# Mutating a nanobody against Csm2

The target is the CRISPR system Cms protein Csm2 from Bacillota: MKKCVEKAEAVITSLQKNRIKGITTNKLRNLLSLTNFLFDMSRQEGDVLSEEMQERVAYTRMRFAYEAGRDQEVKEFIEKAELMTVMKAIGNSKSRLEQFCRYMESLVGFHKFYFESEGR

The starting nanobody, numbered sequentially along its chain: EVQLVESGGGLVQPGGSLRLSCTASGMVSDIIAMGWYRQAPGNQRELAATIISLGRTKYADSVKGRFTISRDKNTVYLQMNSLKPEDTAVYYCHLYLLSEDLRLVDYWGQGTQVTVSS

In silico complex, binder last:
Amino acid sequence: MKKCVEKAEAVITSLQKNRIKGITTNKLRNLLSLTNFLFDMSRQEGDVLSEEMQERVAYTRMRFAYEAGRDQEVKEFIEKAELMTVMKAIGNSKSRLEQFCRYMESLVGFHKFYFESEGR
Amino acid sequence: EVQLVESGGGLVQPGGSLRLSCTASGMVSDIIAMGWYRQAPGNQRELAATIISLGRTKYADSVKGRFTISRDKNTVYLQMNSLKPEDTAVYYCHLYLLSEDLRLVDYWGQGTQVTVSS
């Protein structure tokens, strides 16, 4: 749990140091929207995810790949944050799915502090 | 629900020091950032200092070198040295966290008055 938040901050910090601009807040929120209901659905799952839930995760991963193919900033973010790998590692684990959802939200939270102007 | 309890404000002469503290209590989950914003009369609220979860700090240019922010678990401190009349404001504790239901939430303290005058 706490490692996901720490990893999220490290990813965002790395993007800031190496980019003039990086992924915009709107693009990041659009990407996050693909995962919105995964956490809510997971609360109805046991420790081992149903086949339906696993297929939903696989579909979400395919949607991330699609978005990466359409937008270079989104591609770079997905690669830097290792999102394709993290989603594949979920497998049938409810715990890893919840960790992924927490990781995604943490990325958004830290992005706000590192890329949006303070006091504006 | 989360509540922020602030202390440490007051009246001080130019060049003096004050130390603000703020403790978060209640359903405190994954903290992303804690810090202090300030608002002088007639102005908008602005960042003074923030400390982010791995210890990275941000300061307004106007306070760099004079203010030091630190954090111990759910309590954040602002050491304010070499205070100037321009630092006179209400200082609001700010907490930004990821809730247990995965919402990014801001919490604000009631504010504490800092007055720097001759």
């Amino acid at each position: 749990m706490k490692k996901c938040v720490e990893k999220a901050e490290a990813v965002i910090t790395s993007l800031q140091k190496n980019r003039i601009k990086g992924i915009t807040t709107n693009k990041l929120r659009n990407l996050l929207s693909l995962t919105n209901f995964l956490f809510d659905m997971s609360r109805q799952e046991g420790d081992v995810l149903s086949e339906e839930m696993q297929e939903r995760v696989a579909y979400t991963r395919m949607r991330f790949a699609y978005e990466a193919g359409r937008d270079q900033e989104v591609k770079e973010f997905i690669e830097k944050a290792e999102l394709m790998t993290v989603m594949k590692a979920i497998g049938n684990s409810k715990s890893r799915l919840e960790q992924f959802c927490r990781y995604m939200e943490s990325l958004v939270g830290f992005h706000k502090f590192y890329f949006e102007s303070e006091g504006r | 629900e989360v509540q922020l309890v602030e202390s440490g404000g007051g009246l001080v002469q130019p060049g003096g020091s004050l130390r603000l503290s703020c403790t978060a209590s209640g359903m405190v989950s994954d903290i992303i950032a804690m810090g202090w914003y300030r608002q002088a009369p007639g102005n908008q609220r602005e960042l003074a200092a923030t400390i982010i979860s791995l210890g990275r700090t941000k300061y307004a240019d106007s306070v760099k070198g004079r203010f030091t922010i630190s954090r111990d678990k759910n309590t954040v401190y602002l050491q304010m040295n070499s205070l100037k009349p321009e630092d006179t404001a209400v200082y609001y504790c700010h907490l930004y966290l990821l809730s247990e239901d995965l919402r990014l939430v801001d919490y604000w303290g009631q504010g504490t008055q800092v007055t720097v005058s001759s």

All structures and binding effects here come from predicted complexes and how their interfaces score, not from measurement.

## Positions in CDR2 and CDR3

What does the mutation L102->G do in the nanobody's CDR3? It is predicted to be roughly neutral. Neither the starting design nor the mutant can be placed reliably on Csm2, so there are no dependable contacts to compare. The starting sequence is kept.

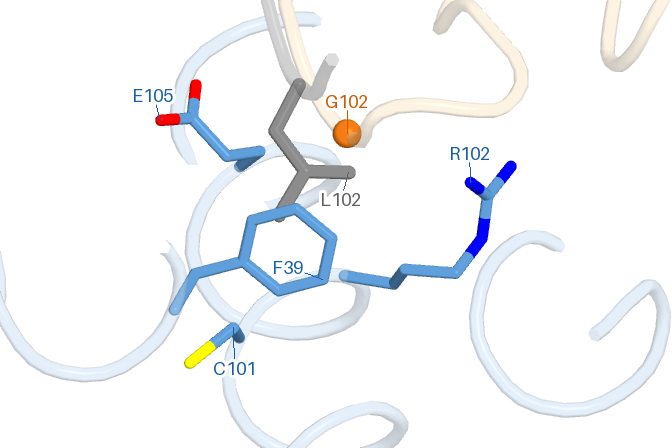
Nanobody L102->G with target F39, C101, R102 and E105; close-ups show the old side chain in gray, the new one in orange and target residues in blue. In every panel, a dashed line is a polar contact in that particular model; only those that persist from model to model count as bonds in the text.

How does L54->Y in CDR2 fare? This mutant scores below the starting design and is dropped. Tyrosine is larger and more polar than leucine, but with both binding modes uncertain, contacts cannot explain the result.

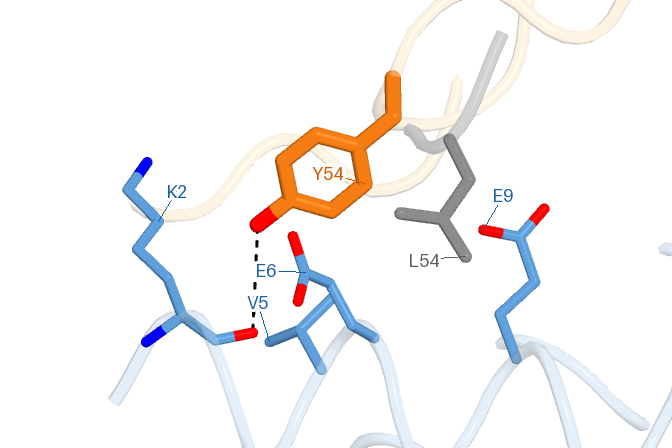
Nanobody L54->Y with target K2, V5, E6 and E9.

What happens when L54->Y is combined with Y96->P in CDR3? Predicted affinity is again lower than at the start. Proline removes an aromatic ring and restricts the backbone, but the complex remains too uncertain to show whether that matters. Neither mutation is kept.

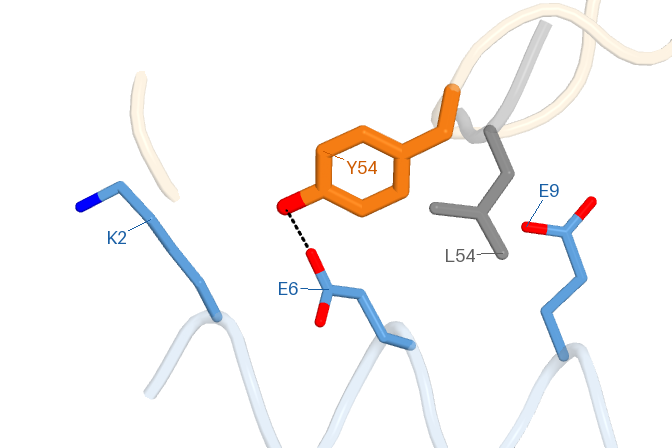
Nanobody L54->Y with target K2, E6 and E9.

How do L98->V and L102->G behave together in CDR3? The pair is predicted to be beneficial, and this mutant becomes the best design so far. A credible binding mode appears: nanobody V98 rests against target E105 and hydrogen-bonds through its backbone to target R102, while nanobody G102 only grazes target F39, R102 and E105. Smaller side chains may let the loop approach the helical surface. Since L102->G alone changed little, the valine seems to matter, though it may need the glycine beside it.

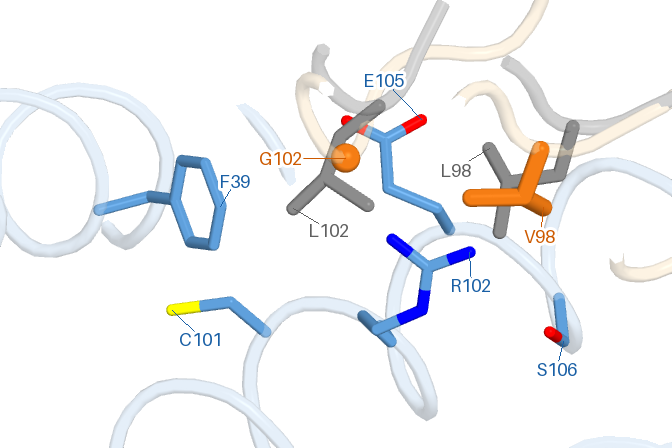
Nanobody L98->V and L102->G with target F39, C101, R102, E105 and S106.

## Around target Y114, R43 and R102

What is the effect of adding S29->I in CDR1 and R56->N in CDR2? The mutant is predicted to bind more tightly, and both mutations are carried forward. Nanobody position 29 only brushes target R102, before and after. At nanobody position 56, arginine hydrogen-bonded to target Q16 and lay against Y114; the shorter asparagine still touches Y114 and now hydrogen-bonds to it. Nanobody V98 also gains contact with target R102, while nanobody R103 loses a salt bridge to target E105. The new hydrogen bond may help, but neither mutation is tested alone.

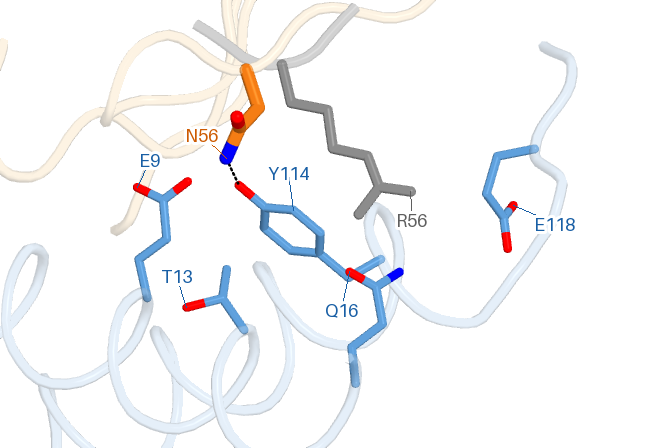
Nanobody R56->N with target E9, T13, Q16, Y114 and E118.

What follows from D101->G in CDR3? Predicted affinity rises, and the glycine joins the best design so far. Nanobody D101 formed a salt bridge with target R43, whereas G101 makes only glancing contact with target F39, D40 and R43. The contacts do not explain the gain. Perhaps glycine eases the turn of the loop, or removes a negative charge near target D40.

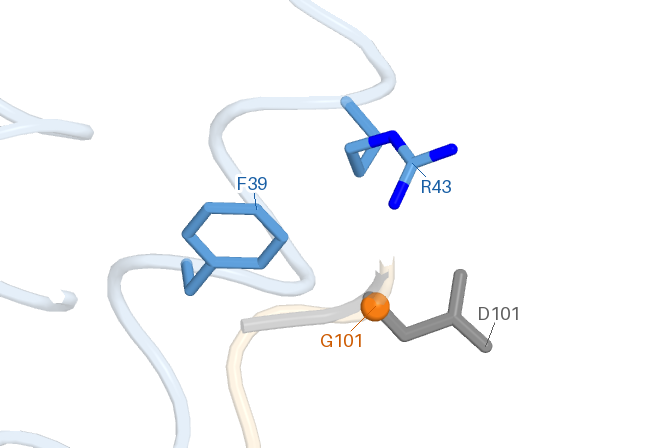
Nanobody D101->G with target F39 and R43.

How does I52->H in CDR2 compare? It scores above the best design so far and is kept. The isoleucine lay against target F110 and Y114; histidine contacts F113 and Y114 and adds a hydrogen bond to Y114. Its neighbours adjust too: nanobody S53 trades contact with target F110 for backbone and side-chain hydrogen bonds to E9, and nanobody L54 meets target E6. A ring that can both pack and hydrogen-bond plausibly suits this border between aromatic and polar residues.

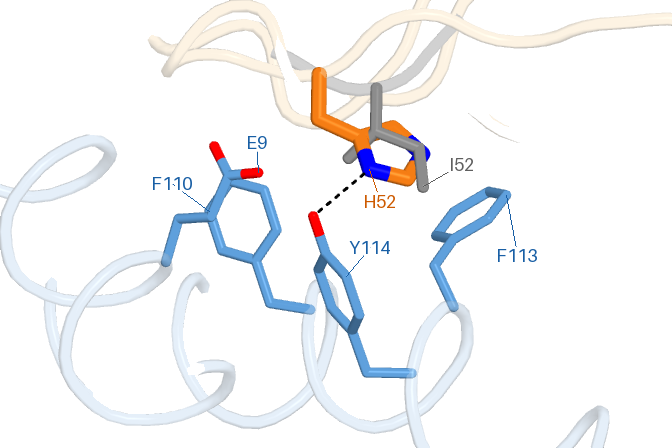
Nanobody I52->H with target E9, F110, F113 and Y114.

What if I29->S and G102->L restore the starting residues in CDR1 and CDR3? The mutant is predicted to bind much more weakly and is discarded. Nanobody S29 has no steady contact, while nanobody L102 presses against target F39, C101 and R102. Meanwhile, nanobody V98 loses both its packing and its backbone hydrogen bond to target R102, and nanobody H52 leaves target F113. Leucine may prop CDR3 away from the surface in this binding mode, although the serine could share responsibility.

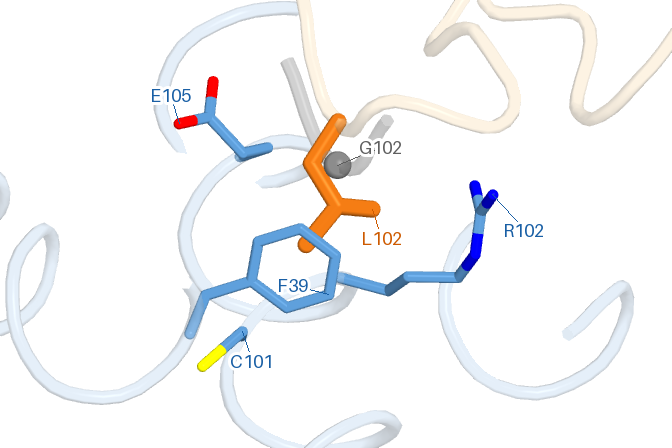
Nanobody G102->L with target F39, C101, R102 and E105.

## Facing the target's helices

Where do L54->Q in CDR2 and R103->L in CDR3 lead? They are predicted to be strongly deleterious and are not kept. Nanobody L54 lay across target E6, E9 and A10, with a backbone hydrogen bond to E9. Nanobody R103 touched target N36 and formed a salt bridge with D40. The mutant has no reliable placement. Leucine cannot supply that salt bridge and glutamine is a less hydrophobic cover, so either mutation could contribute.

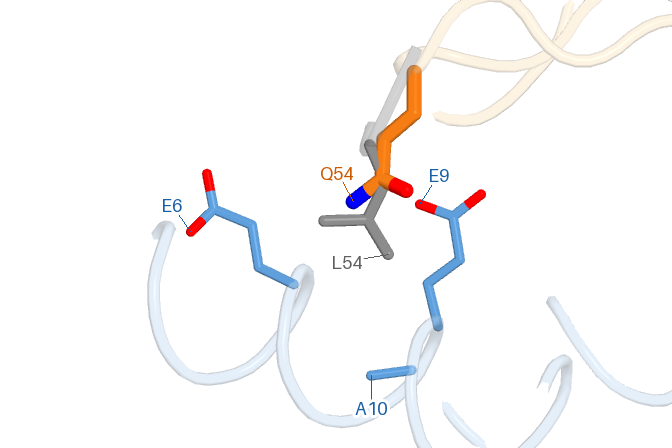
Nanobody L54->Q with target E6, E9 and A10.

How does the nanobody respond to I32->R in CDR1 with L54->H in CDR2? Predicted affinity falls sharply, and both are rejected. Nanobody I32 nestled against target S106, G109, F110 and F113, a largely nonpolar patch where a long, charged arginine would probably fit poorly. Histidine also replaces the leucine covering target E6, E9 and A10. The mutant's position is uncertain, and the two effects cannot be separated.

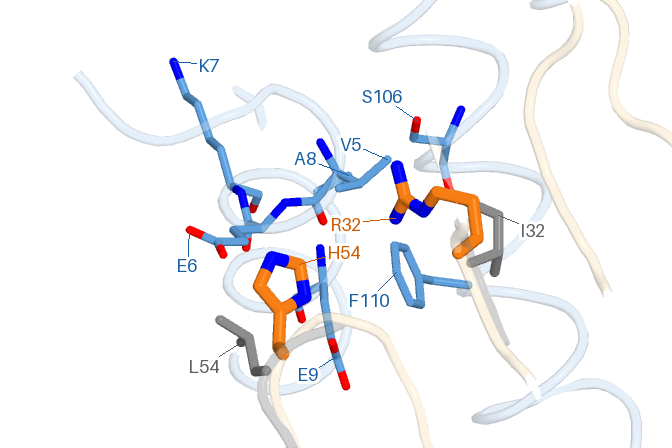
Nanobody I32->R and L54->H, with the mutant laid onto the earlier design's pose, near target V5, E6, E9, S106 and F110.

What about I32->L and L54->V at the same positions? This mutant scores far below the best design so far and is set aside. The nanobody is modelled on a different surface, with its L32 against target M62 and M84 and its V54 against target A58 and M62. Nanobody Y96 loses target G109 and K112, and nanobody L104 loses target V108. Both replacements are hydrophobic, which suggests that shape also matters at one or both positions.

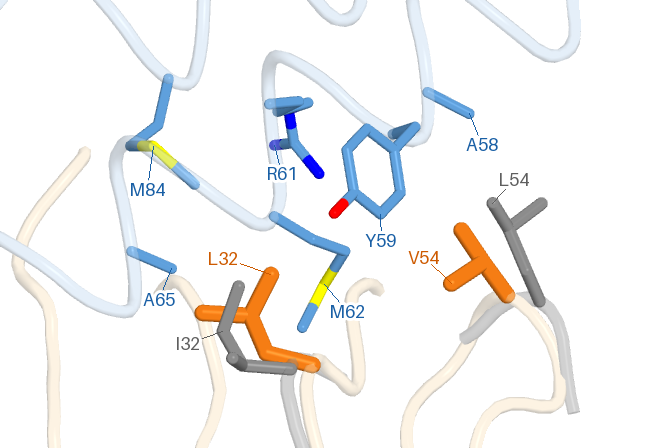
Nanobody I32->L and L54->V, with the old binder laid onto the new pose, near target A58, Y59, M62 and M84.

What comes of A33->M in CDR1 with K58->Y in CDR2? Much weaker binding is predicted, so neither stays. Both original residues met target F113: nanobody A33 touched it, and nanobody K58 hydrogen-bonded to its backbone. The mutant finds no convincing binding mode. Methionine may crowd the ring, or tyrosine may fail to reproduce the lysine's hydrogen bond.

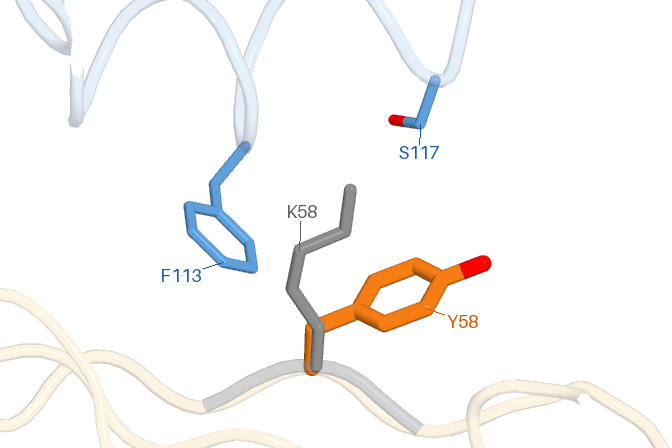
Nanobody K58->Y, with the mutant laid onto the earlier design's pose, near target F113 and S117.

## Along target R102 to Y114

How does D30->N in CDR1 affect the design? It is predicted to be deleterious, and aspartate stays. Nanobody D30 lay against target V5 and formed a salt bridge with R102; the uncharged asparagine only skims target M1, V5 and R102. Nanobody V98 and S99 also lose their backbone hydrogen bonds to target R102, and V98 no longer rests on it. Because the two side chains are similar in size, the charge probably matters, perhaps by holding the arginine where CDR3 can reach it.

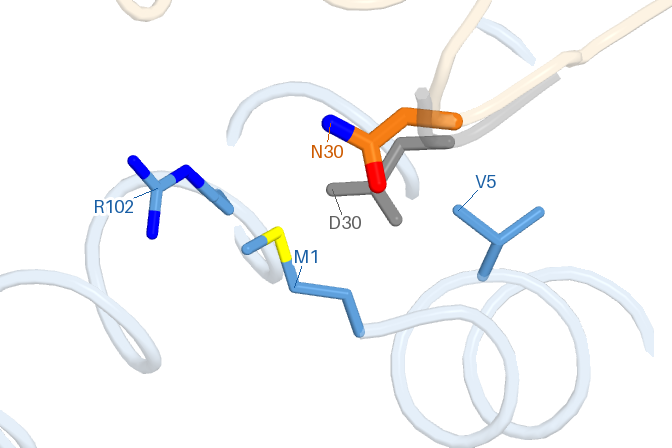
Nanobody D30->N with target M1, V5 and R102.

What do A33->Y in CDR1 and L104->H in CDR3 produce? The mutant scores far lower and is dropped. Nanobody A33 sat against target F113, while nanobody L104 covered target E105, V108 and G109 and made a backbone hydrogen bond to E105. No dependable placement remains. Tyrosine may be too bulky, or histidine too polar for the valine and glycine it would face.

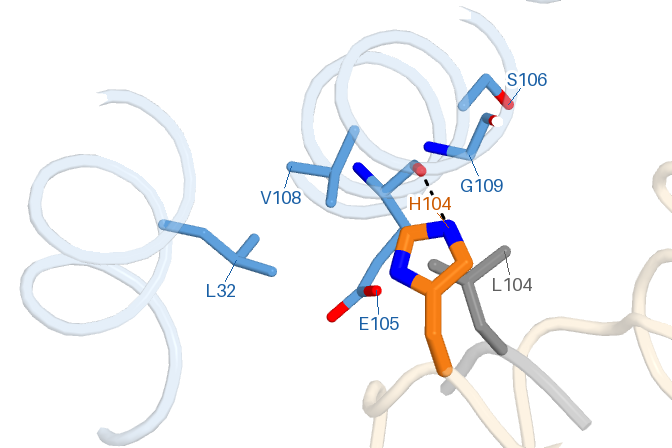
Nanobody L104->H with target L32, E105, S106, V108 and G109.

How does I32->K in CDR1 fare alongside S99->Y in CDR3? Predicted affinity is far lower, and neither mutation is retained. The mutant cannot be positioned with confidence. Lysine would bring a charge to the patch around target G109, F110 and F113. Nanobody S99 bonded to target R102 through its backbone, which tyrosine could also do in principle, but the large ring might disturb the loop. Either could account for the drop.

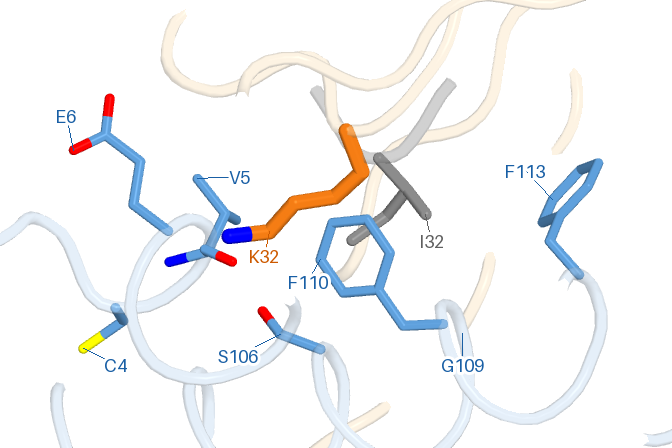
Nanobody I32->K, with the mutant laid onto the earlier design's pose, near target V5, S106, G109, F110 and F113.

What does H52->D do in CDR2? It is predicted to be strongly deleterious, so histidine is kept. Aspartate still touches target F113 and hydrogen-bonds to Y114, but no longer packs against Y114, and it places a negative charge near target E9. Nanobody S53 loses its backbone hydrogen bond to E9, and nanobody I32 loses target G109 and F113. New contacts, from nanobody T50 to target F113 and from nanobody R103 to the backbone of target N36, do not compensate. Charge repulsion and the missing ring are likely causes.

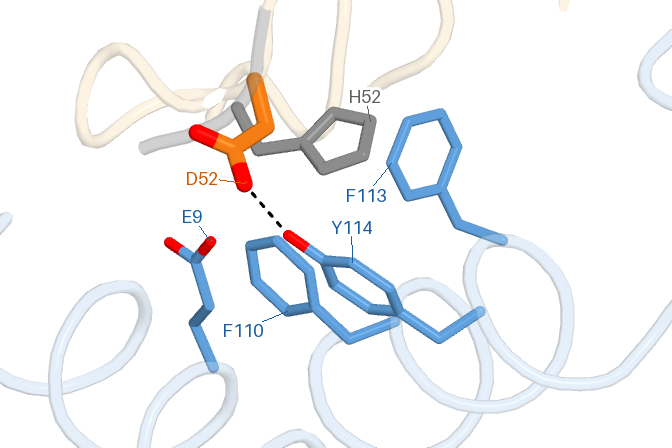
Nanobody H52->D with target E9, F110, F113 and Y114.

## The interface as a whole

The best design overall carries S29->I, I52->H, R56->N, L98->V, D101->G and L102->G. It scores far above the start and has a confidently predicted interface.

Its sequence is: EVQLVESGGGLVQPGGSLRLSCTASGMVIDIIAMGWYRQAPGNQRELAATIHSLGNTKYADSVKGRFTISRDKNTVYLQMNSLKPEDTAVYYCHLYLVSEGGRLVDYWGQGTQVTVSS

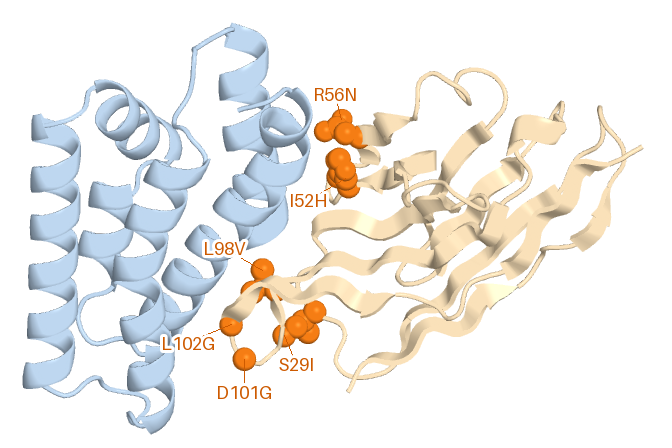
The final complex, with the target in pale blue, the nanobody in pale orange and side chains that differ from the start as orange spheres.

On the patch around target G109, F110 and F113, the predictions favor compact nonpolar side chains, namely nanobody I32 and A33. Nanobody Y96 lies over target G109, K112 and F113, and nanobody L104 covers target V108. Near target E9 and Y114, they favor uncharged hydrogen-bonding residues, nanobody H52, S53 and N56, with L54 covering the helix and K58 reaching the backbone of target F113.

Target R102 appears to want a negative charge at nanobody position 30, together with the backbone of nanobody V98 and S99. Nearby, the predictions favor glycines at nanobody positions 101 and 102, flanked by salt bridges from nanobody E100 to target R43 and from nanobody R103 to target D40.

The clearest things to avoid, according to the predictions, are an acidic residue at nanobody position 52 and loss of the charge at 30. Bulk at 33 or 102 and replacements of I32 or L54 also look unfavorable, although that evidence comes mostly from paired mutations.